# Mutating a nanobody against a NifU-like protein

The surface this nanobody covers runs along a helical face of the target, across a neighboring strand and onto a glycine-rich loop. The target is a NIF system FeS cluster assembly NifU C-terminal domain-containing protein from Halobacteriaceae, and the sequence may be one domain of it.

Target sequence: MSADNSERPTGDVDPERDLTERVETFLARNFPQIQLHGGTAGVEGVDAESGEVWLALGGACSGCGISPMTVGAIQSRLPQEVPEISTVHVDAGGTGGHF

Starting nanobody: QVQLQESGGGLVQAGGSLRLSCAGSGRPLSDYNIAWFRQAPGKEREFVSSISSRSGFPVYRDSVKGRFTIARDNAANAVYLQMNSLKPEDTAVYYCAAAEFGRSYSYWGQGTQVTVSS

Predicted starting complex, target first:
Amino acid sequence: MSADNSERPTGDVDPERDLTERVETFLARNFPQIQLHGGTAGVEGVDAESGEVWLALGGACSGCGISPMTVGAIQSRLPQEVPEISTVHVDAGGTGGHF
Amino acid sequence: QVQLQESGGGLVQAGGSLRLSCAGSGRPLSDYNIAWFRQAPGKEREFVSSISSRSGFPVYRDSVKGRFTIARDNAANAVYLQMNSLKPEDTAVYYCAAAEFGRSYSYWGQGTQVTVSS
Repeated sequence: MSADNSERPTGDVDPERDLTERVETFLARNFPQIQLHGGTAGVEGVDAESGEVWLALGGACSGCGISPMTVGAIQSRLPQEVPEISTVHVDAGGTGGHF
Repeated sequence: QVQLQESGGGLVQAGGSLRLSCAGSGRPLSDYNIAWFRQAPGKEREFVSSISSRSGFPVYRDSVKGRFTIARDNAANAVYLQMNSLKPEDTAVYYCAAAEFGRSYSYWGQGTQVTVSS
């Protein structure tokens, strides 16, 4: 007899919430310069099925925006640290985010 | 729309401690990145510390690392900044600010004065 209680929730983990928390930790741990310059970084969305994440990066002023090198580093390193992520979409409008 | 109210500032001697509080209303602070900024007279406002909206991972400016601790209390809808080993250069008005995901800090409290005497 191989019956099991498969309808019982075996994961208390919402995959998209889990990925969001891990990605936000990755950003704060590895790219603190964003916050140190008064900017922000966050997850706009994640699709756990496709492995896609949408990040929004904001600078504090137009001259303090997020460099393309930082964006590239995030896109390269995030899938290495969070293997469920395969595609990283970044909206880095820091230079256009002033008043 | 979230509203923020700072408290806990005051006059303290060098080496002393203060705990700043940022009370939120209107919206849960857990929906926001929360940061403390400070501004001394004649200087630009500068970042002090932040705590991410979902992960709770903190960031500190180097000059306060090891002395200041940011913490979030979602049940109280508040964020705290514990400031130990205070120095005269920490004298400033301290502001709590909130930012939506990846956006600029758009919501600000009125500020609380911290004065550290030598």

All structures and binding effects described here are computed, not measured. Residues are numbered sequentially along each chain, without an antibody numbering scheme.

At the start, the binder's CDR2 lies along target residues T20 to R29, framework residue F47 rests on target Q35 and L36, and CDR3 reaches target T40 and G59. Each variant makes one binder mutation in the best design so far and is compared with that design.

## 1. N33F

Q: N33, in CDR1, only grazes target Q35, T40 and A41. What does phenylalanine do here?

A: The variant ranks higher, and N33F is carried forward. F33 packs against target E24, Q35, T40 and G42, while binder Y105 gains contact with target G38. The ring probably fills space that asparagine leaves open between helix and strand.

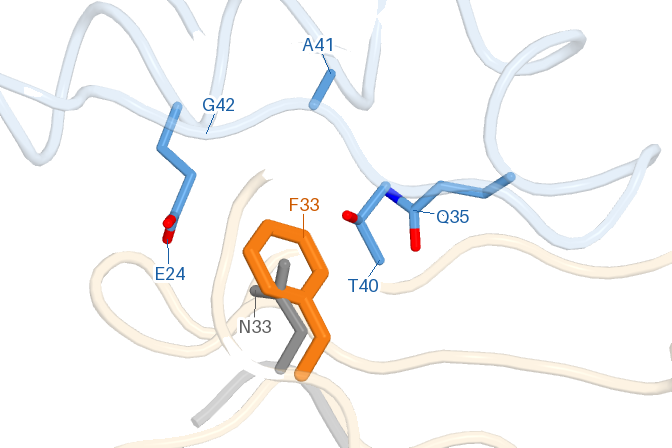
N33F beside target E24, Q35, T40, A41 and G42, with the old side chain gray, the new one orange and target residues blue. Dashes in these pictures mark polar contacts in a single prediction; the text follows the consensus of the predictions, so the two can differ.

## 2. R54W

Q: R54, in CDR2, touches target T20 and hydrogen-bonds with E24 and the V43 backbone. Can tryptophan take its place?

A: The calculation disfavors it. W54 lies against target R17, T20, E21 and E24, but those hydrogen bonds disappear, as does the one from binder G102 to target T40. This acidic patch may suit a flexible, positive side chain better.

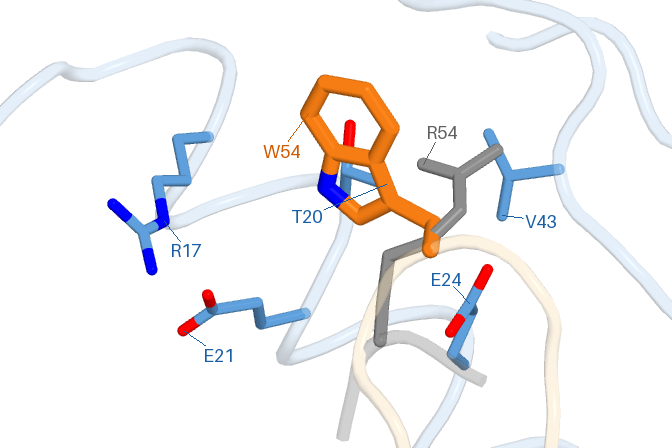
R54W with target R17, T20, E21, E24 and V43.

## 3. V59I

Q: V59, in CDR2, sits against target A28, P32, Q35 and L36. How does the slightly larger isoleucine compare?

A: It ranks about the same, so valine stays. I59 touches the same residues. Elsewhere, binder R54 gains packing with target E24, and binder S55 loses its hydrogen bond to target T25. Either branched hydrophobic side chain seems to fit.

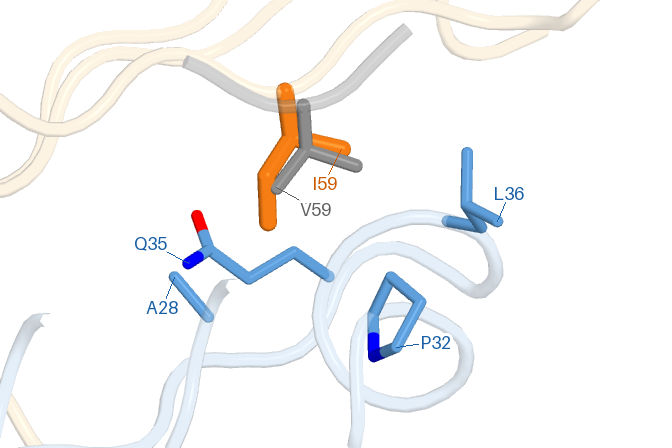
V59I with target A28, P32, Q35 and L36.

## 4. A99G

Q: A99, in CDR3, makes only glancing contact with target T40. What happens without its methyl group?

A: The mutation is computed to be strongly unfavorable, and no reliable complex emerges. So faint a contact does not explain this. Glycine may loosen the base of CDR3.

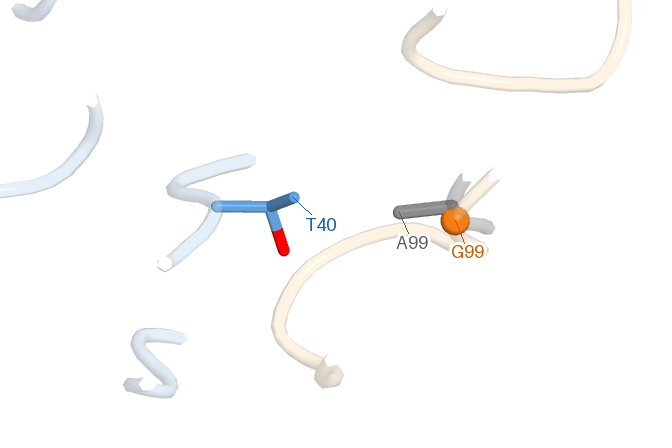
A99G with target T40.

## 5. F57Q

Q: F57, in CDR2, lies across target T25, A28 and R29. What is the effect of glutamine?

A: This variant ranks far lower, with no trustworthy placement on the target. A flexible amide probably cannot replace a flat ring covering alanine and the nonpolar parts of threonine and arginine.

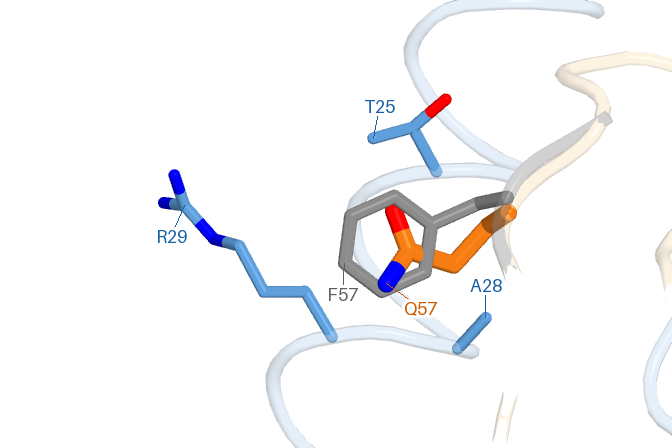
F57Q, laid onto the earlier design's pose, with target T25, A28 and R29.

## 6. G102M

Q: G102, in CDR3, hydrogen-bonds to target T40 through its backbone. What does adding a methionine side chain do?

A: It is strongly disfavored by the calculation. M102 contacts target A41, G42 and A56, but the T40 bond is gone, along with binder S55's backbone bond to target E24. Glycine probably lets the loop approach the strand closely.

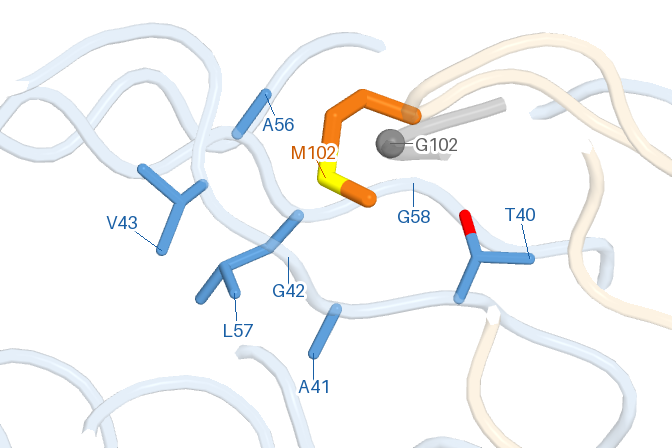
G102M with target T40, A41, G42, V43, A56, L57 and G58.

## 7. S104Y

Q: S104, in CDR3, brushes target G59 and A60. How does tyrosine fare?

A: Tyrosine ranks lower. It reaches farther along the target loop, to C61 and S62. The contacts give no clear reason for the drop, though a bulky ring may sit awkwardly beside this loop.

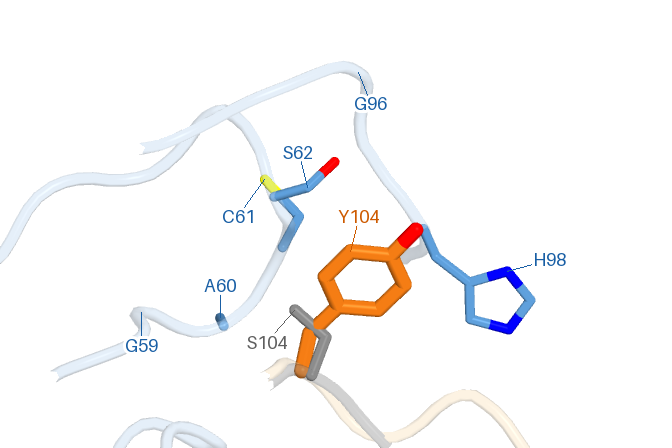
S104Y with target G59, A60, C61, S62, G96 and H98.

## 8. F101P

Q: F101, in CDR3, packs against target G42, V43 and E44. What follows from proline?

A: The change is computed to be favorable and joins N33F. P101 only skims target E24, T40 and G42. Binder S53 gains a backbone hydrogen bond to target E24, and binder R54 trades its bond to target V43 for packing on E21 and E24. Proline may stiffen CDR3 and leave CDR2 room to settle.

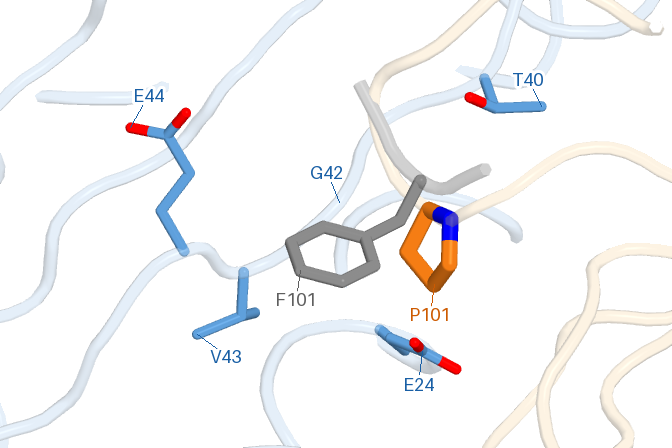
F101P with target E24, T40, G42, V43 and E44.

## 9. Y105M

Q: Y105, in CDR3, covers target G38 and T40. Can methionine stand in?

A: The calculation strongly disfavors it and finds no dependable binding pose. Glycine leaves the target backbone exposed, a surface that probably suits a flat ring better than a flexible chain.

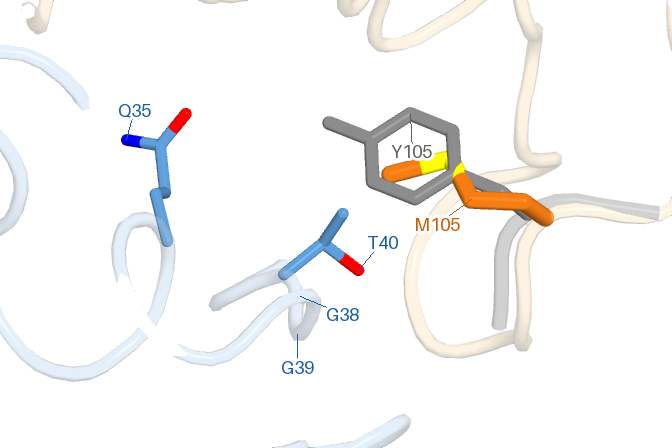
Y105M, laid onto the earlier design's pose, with target Q35, G38, G39 and T40.

## 10. P101R

Q: P101 lightly touches target E24, T40 and G42. What does arginine bring?

A: The variant ranks lower. R101 and binder F33 both pack on target G42, while binder R103 loses a salt bridge to target E44. Like phenylalanine, arginine lacks proline's backbone constraint, which may matter more than reach.

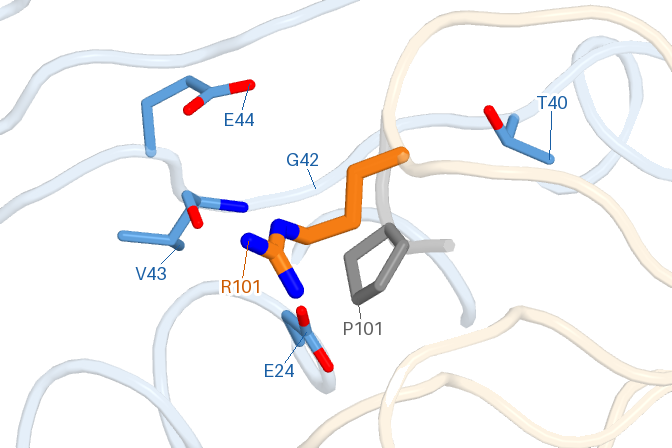
P101R with target E24, T40, G42, V43 and E44.

## 11. S52Y

Q: S52, in CDR2, is in faint contact with target E24, A28 and Q35. What happens with tyrosine?

A: The computed effect is strongly unfavorable. Y52 packs against those residues and target L27, but binder F33, S53 and R54 lose contacts with target E24 or E21. The ring seems to wedge its neighbors away from the helix.

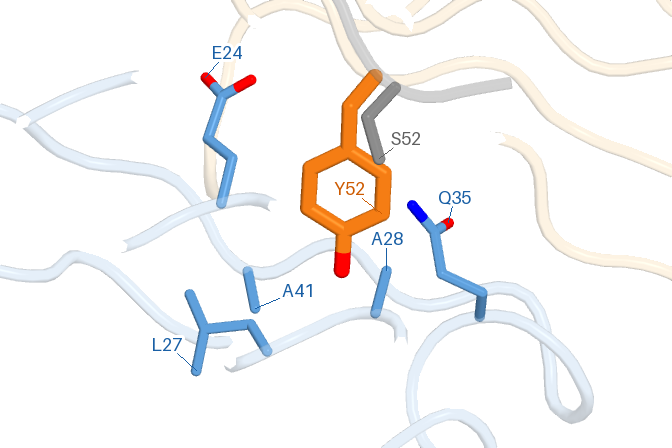
S52Y with target E24, L27, A28, Q35 and A41.

## 12. S50H

Q: S50, in CDR2, hydrogen-bonds to target Q35. How does histidine compare?

A: It ranks far lower, and the binder shifts position. H50 touches Q35 without the hydrogen bond. Binder F33 leaves target E24 and Q35 for G42, and binder S53 loses its backbone bond to E24. Histidine is probably too large for this spot.

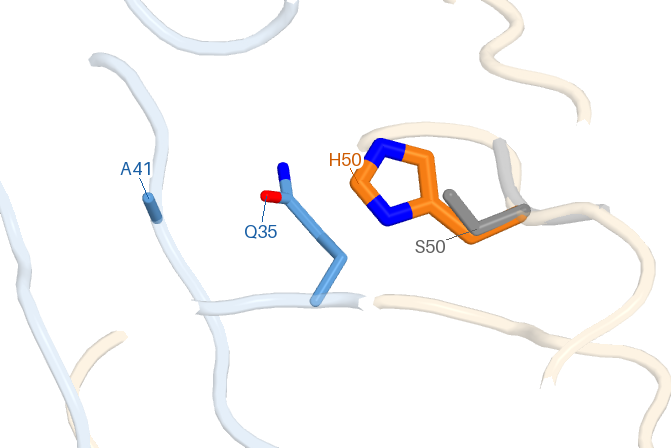
S50H, with the old binder laid onto the new pose, beside target Q35 and A41.

## 13. S104Y

Q: With P101 now present, S104 just reaches target G59. How does tyrosine behave in this setting?

A: Here the calculation disfavors it strongly. Y104 rests on target A60, while binder F33 and S53 lose their packing and hydrogen bonds, respectively, with target E24. Bulk at this edge may disturb the seating of other loops.

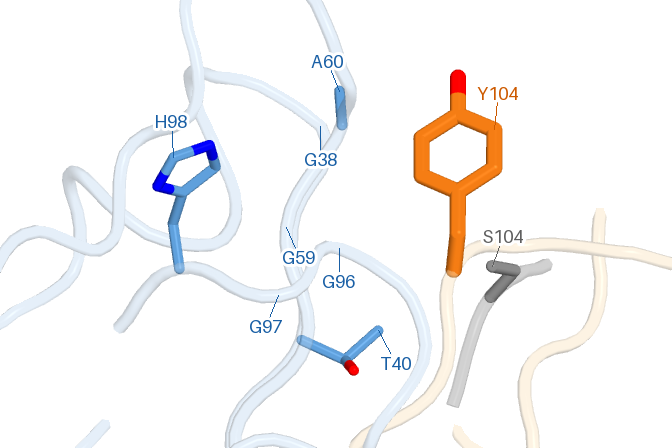
S104Y with target G38, T40, G59, A60, G96, G97 and H98.

## 14. Y105N

Q: Y105 lies over target G38 and T40. What does the small, polar asparagine do?

A: Y105N ranks far lower and yields no credible docked arrangement. As with methionine, the missing ring is the likely cause.

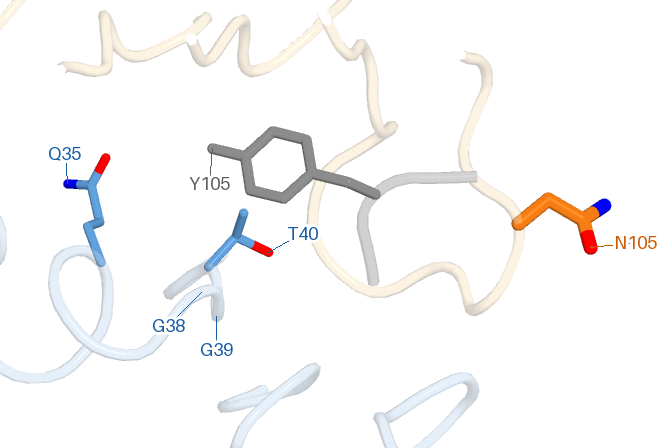
Y105N, laid onto the earlier design's pose, with target Q35, G38, G39 and T40.

## 15. F33D

Q: F33 packs against target E24, Q35, T40 and A41. What is the effect of aspartate?

A: It is computed to be unfavorable. D33 barely reaches target T40 and A41. Binder R54 gains a salt bridge to target E24 and a bond to the V43 backbone, but binder S50 and S53 lose hydrogen bonds to target Q35 and E24. Like asparagine, aspartate probably underfills the space, and its charge may repel E24.

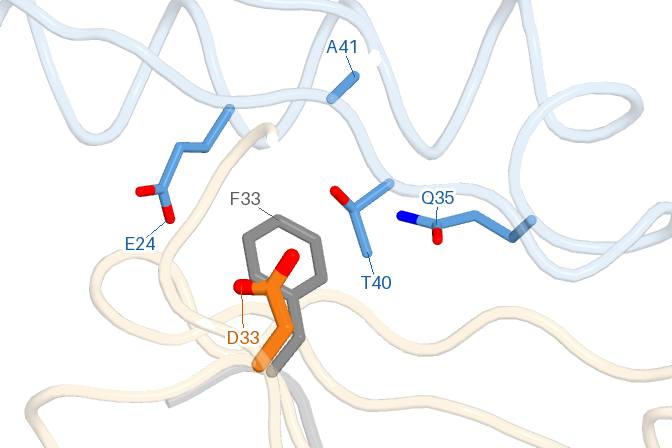
F33D with target E24, Q35, T40 and A41.

## 16. G102M

Q: Following P101, the G102 backbone hydrogen-bonds to target T40 and G58. How does methionine fare now?

A: Again the variant ranks far lower. M102 keeps the T40 bond and contacts target G42, V43, E44 and A56, but loses the G58 bond. Binder S53 also loses its backbone bond to target E24. In both settings, the side chain appears to disrupt backbone interactions.

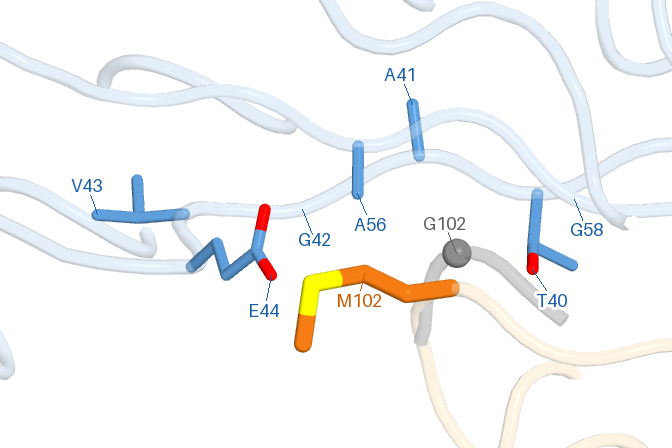
G102M with target T40, A41, G42, V43, E44, A56 and G58.

## 17. F57Y

Q: F57 rests on target T25, A28 and R29. What does adding a hydroxyl to make tyrosine change?

A: The calculation favors it, and F57Y joins N33F and F101P. Y57 covers the same residues. Binder F33 gains contact with target G42, and binder R103 loses its salt bridge to target E44. These contacts do not clearly explain the gain, though tyrosine keeps the ring that glutamine lacks.

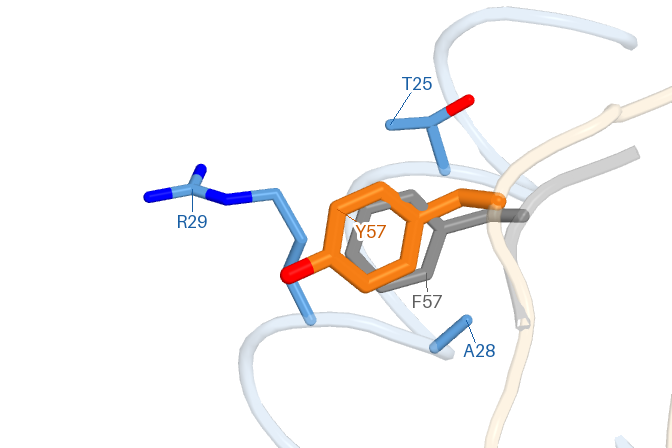
F57Y with target T25, A28 and R29.

## 18. S50H

Q: In the design carrying Y57, S50 still hydrogen-bonds to target Q35. What does histidine do here?

A: It is again computed to be strongly unfavorable. H50 packs on Q35 without bonding to it, and binder F33 loses its Q35 contact, which suggests crowding. Binder R103 regains its salt bridge to target E44, evidently without making up the loss.

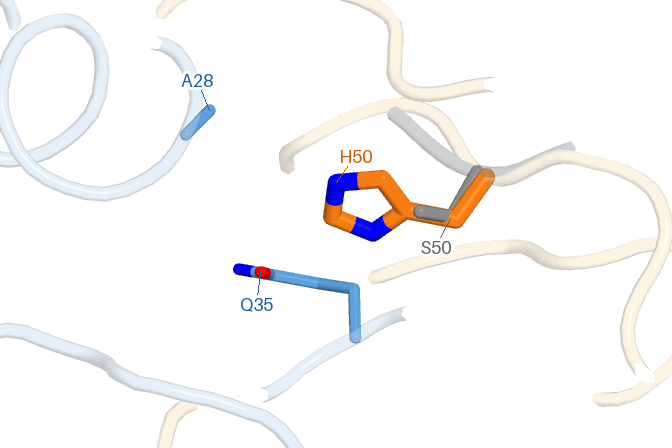
S50H with target A28 and Q35.

## 19. Y105W

Q: Y105 contacts target G38 and T40. How does tryptophan's larger ring system compare?

A: It ranks lower, so tyrosine stays. W105 keeps both contacts and adds a hydrogen bond to the target's G38 backbone, so contacts alone do not explain the drop. Its milder penalty than methionine's or asparagine's fits a preference for an aromatic side chain.

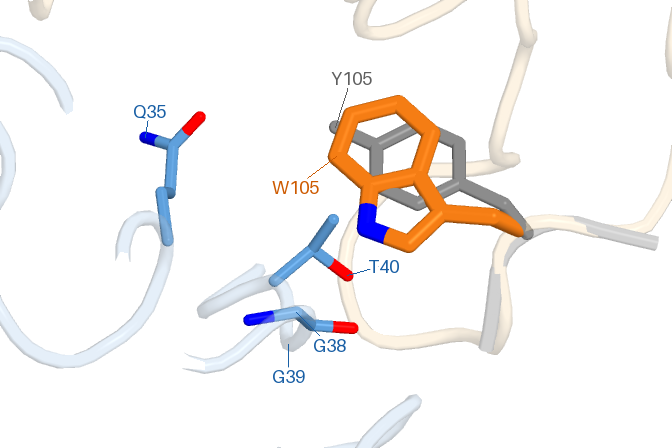
Y105W with target Q35, G38, G39 and T40.

## What this target wants from a binder

The best design overall is N33F+F57Y+F101P. It ranks far higher than the start, and its interface is predicted with confidence.

Final nanobody: QVQLQESGGGLVQAGGSLRLSCAGSGRPLSDYFIAWFRQAPGKEREFVSSISSRSGYPVYRDSVKGRFTIARDNAANAVYLQMNSLKPEDTAVYYCAAAEPGRSYSYWGQGTQVTVSS

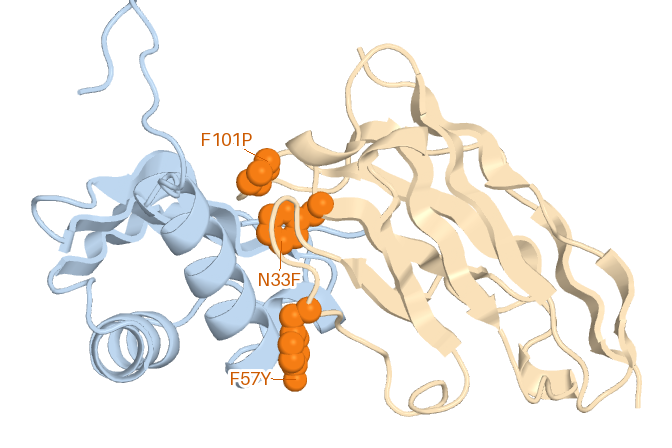
The final complex, with the target pale blue, the binder pale orange and side chains that differ from the start as orange spheres.

The predictions favor aromatic rings at key binder positions: phenylalanine at 33 against target Q35, T40 and G42, tyrosine at 57 over target T25, A28 and R29, and tyrosine at 105 over target G38 and T40. Valine or isoleucine suits binder position 59, which shares target Q35 and L36 with binder F47.

Polar contacts complete the modelled interface. Binder S50 bonds to target Q35, and binder S53, R54 and S55 gather around target E24, with arginine preferred over tryptophan at 54. In CDR3, the calculations favor alanine at 99, proline at 101 and glycine at 102, with the backbones of G102 and R103 bonding to target T40.

They argue against bulk at binder positions 50, 52, 102 and 104, glycine at 99, and loss of the rings at 33, 57 and 105. Extra contacts alone are a poor guide, since larger side chains often touch more of the target while their neighbors lose interactions.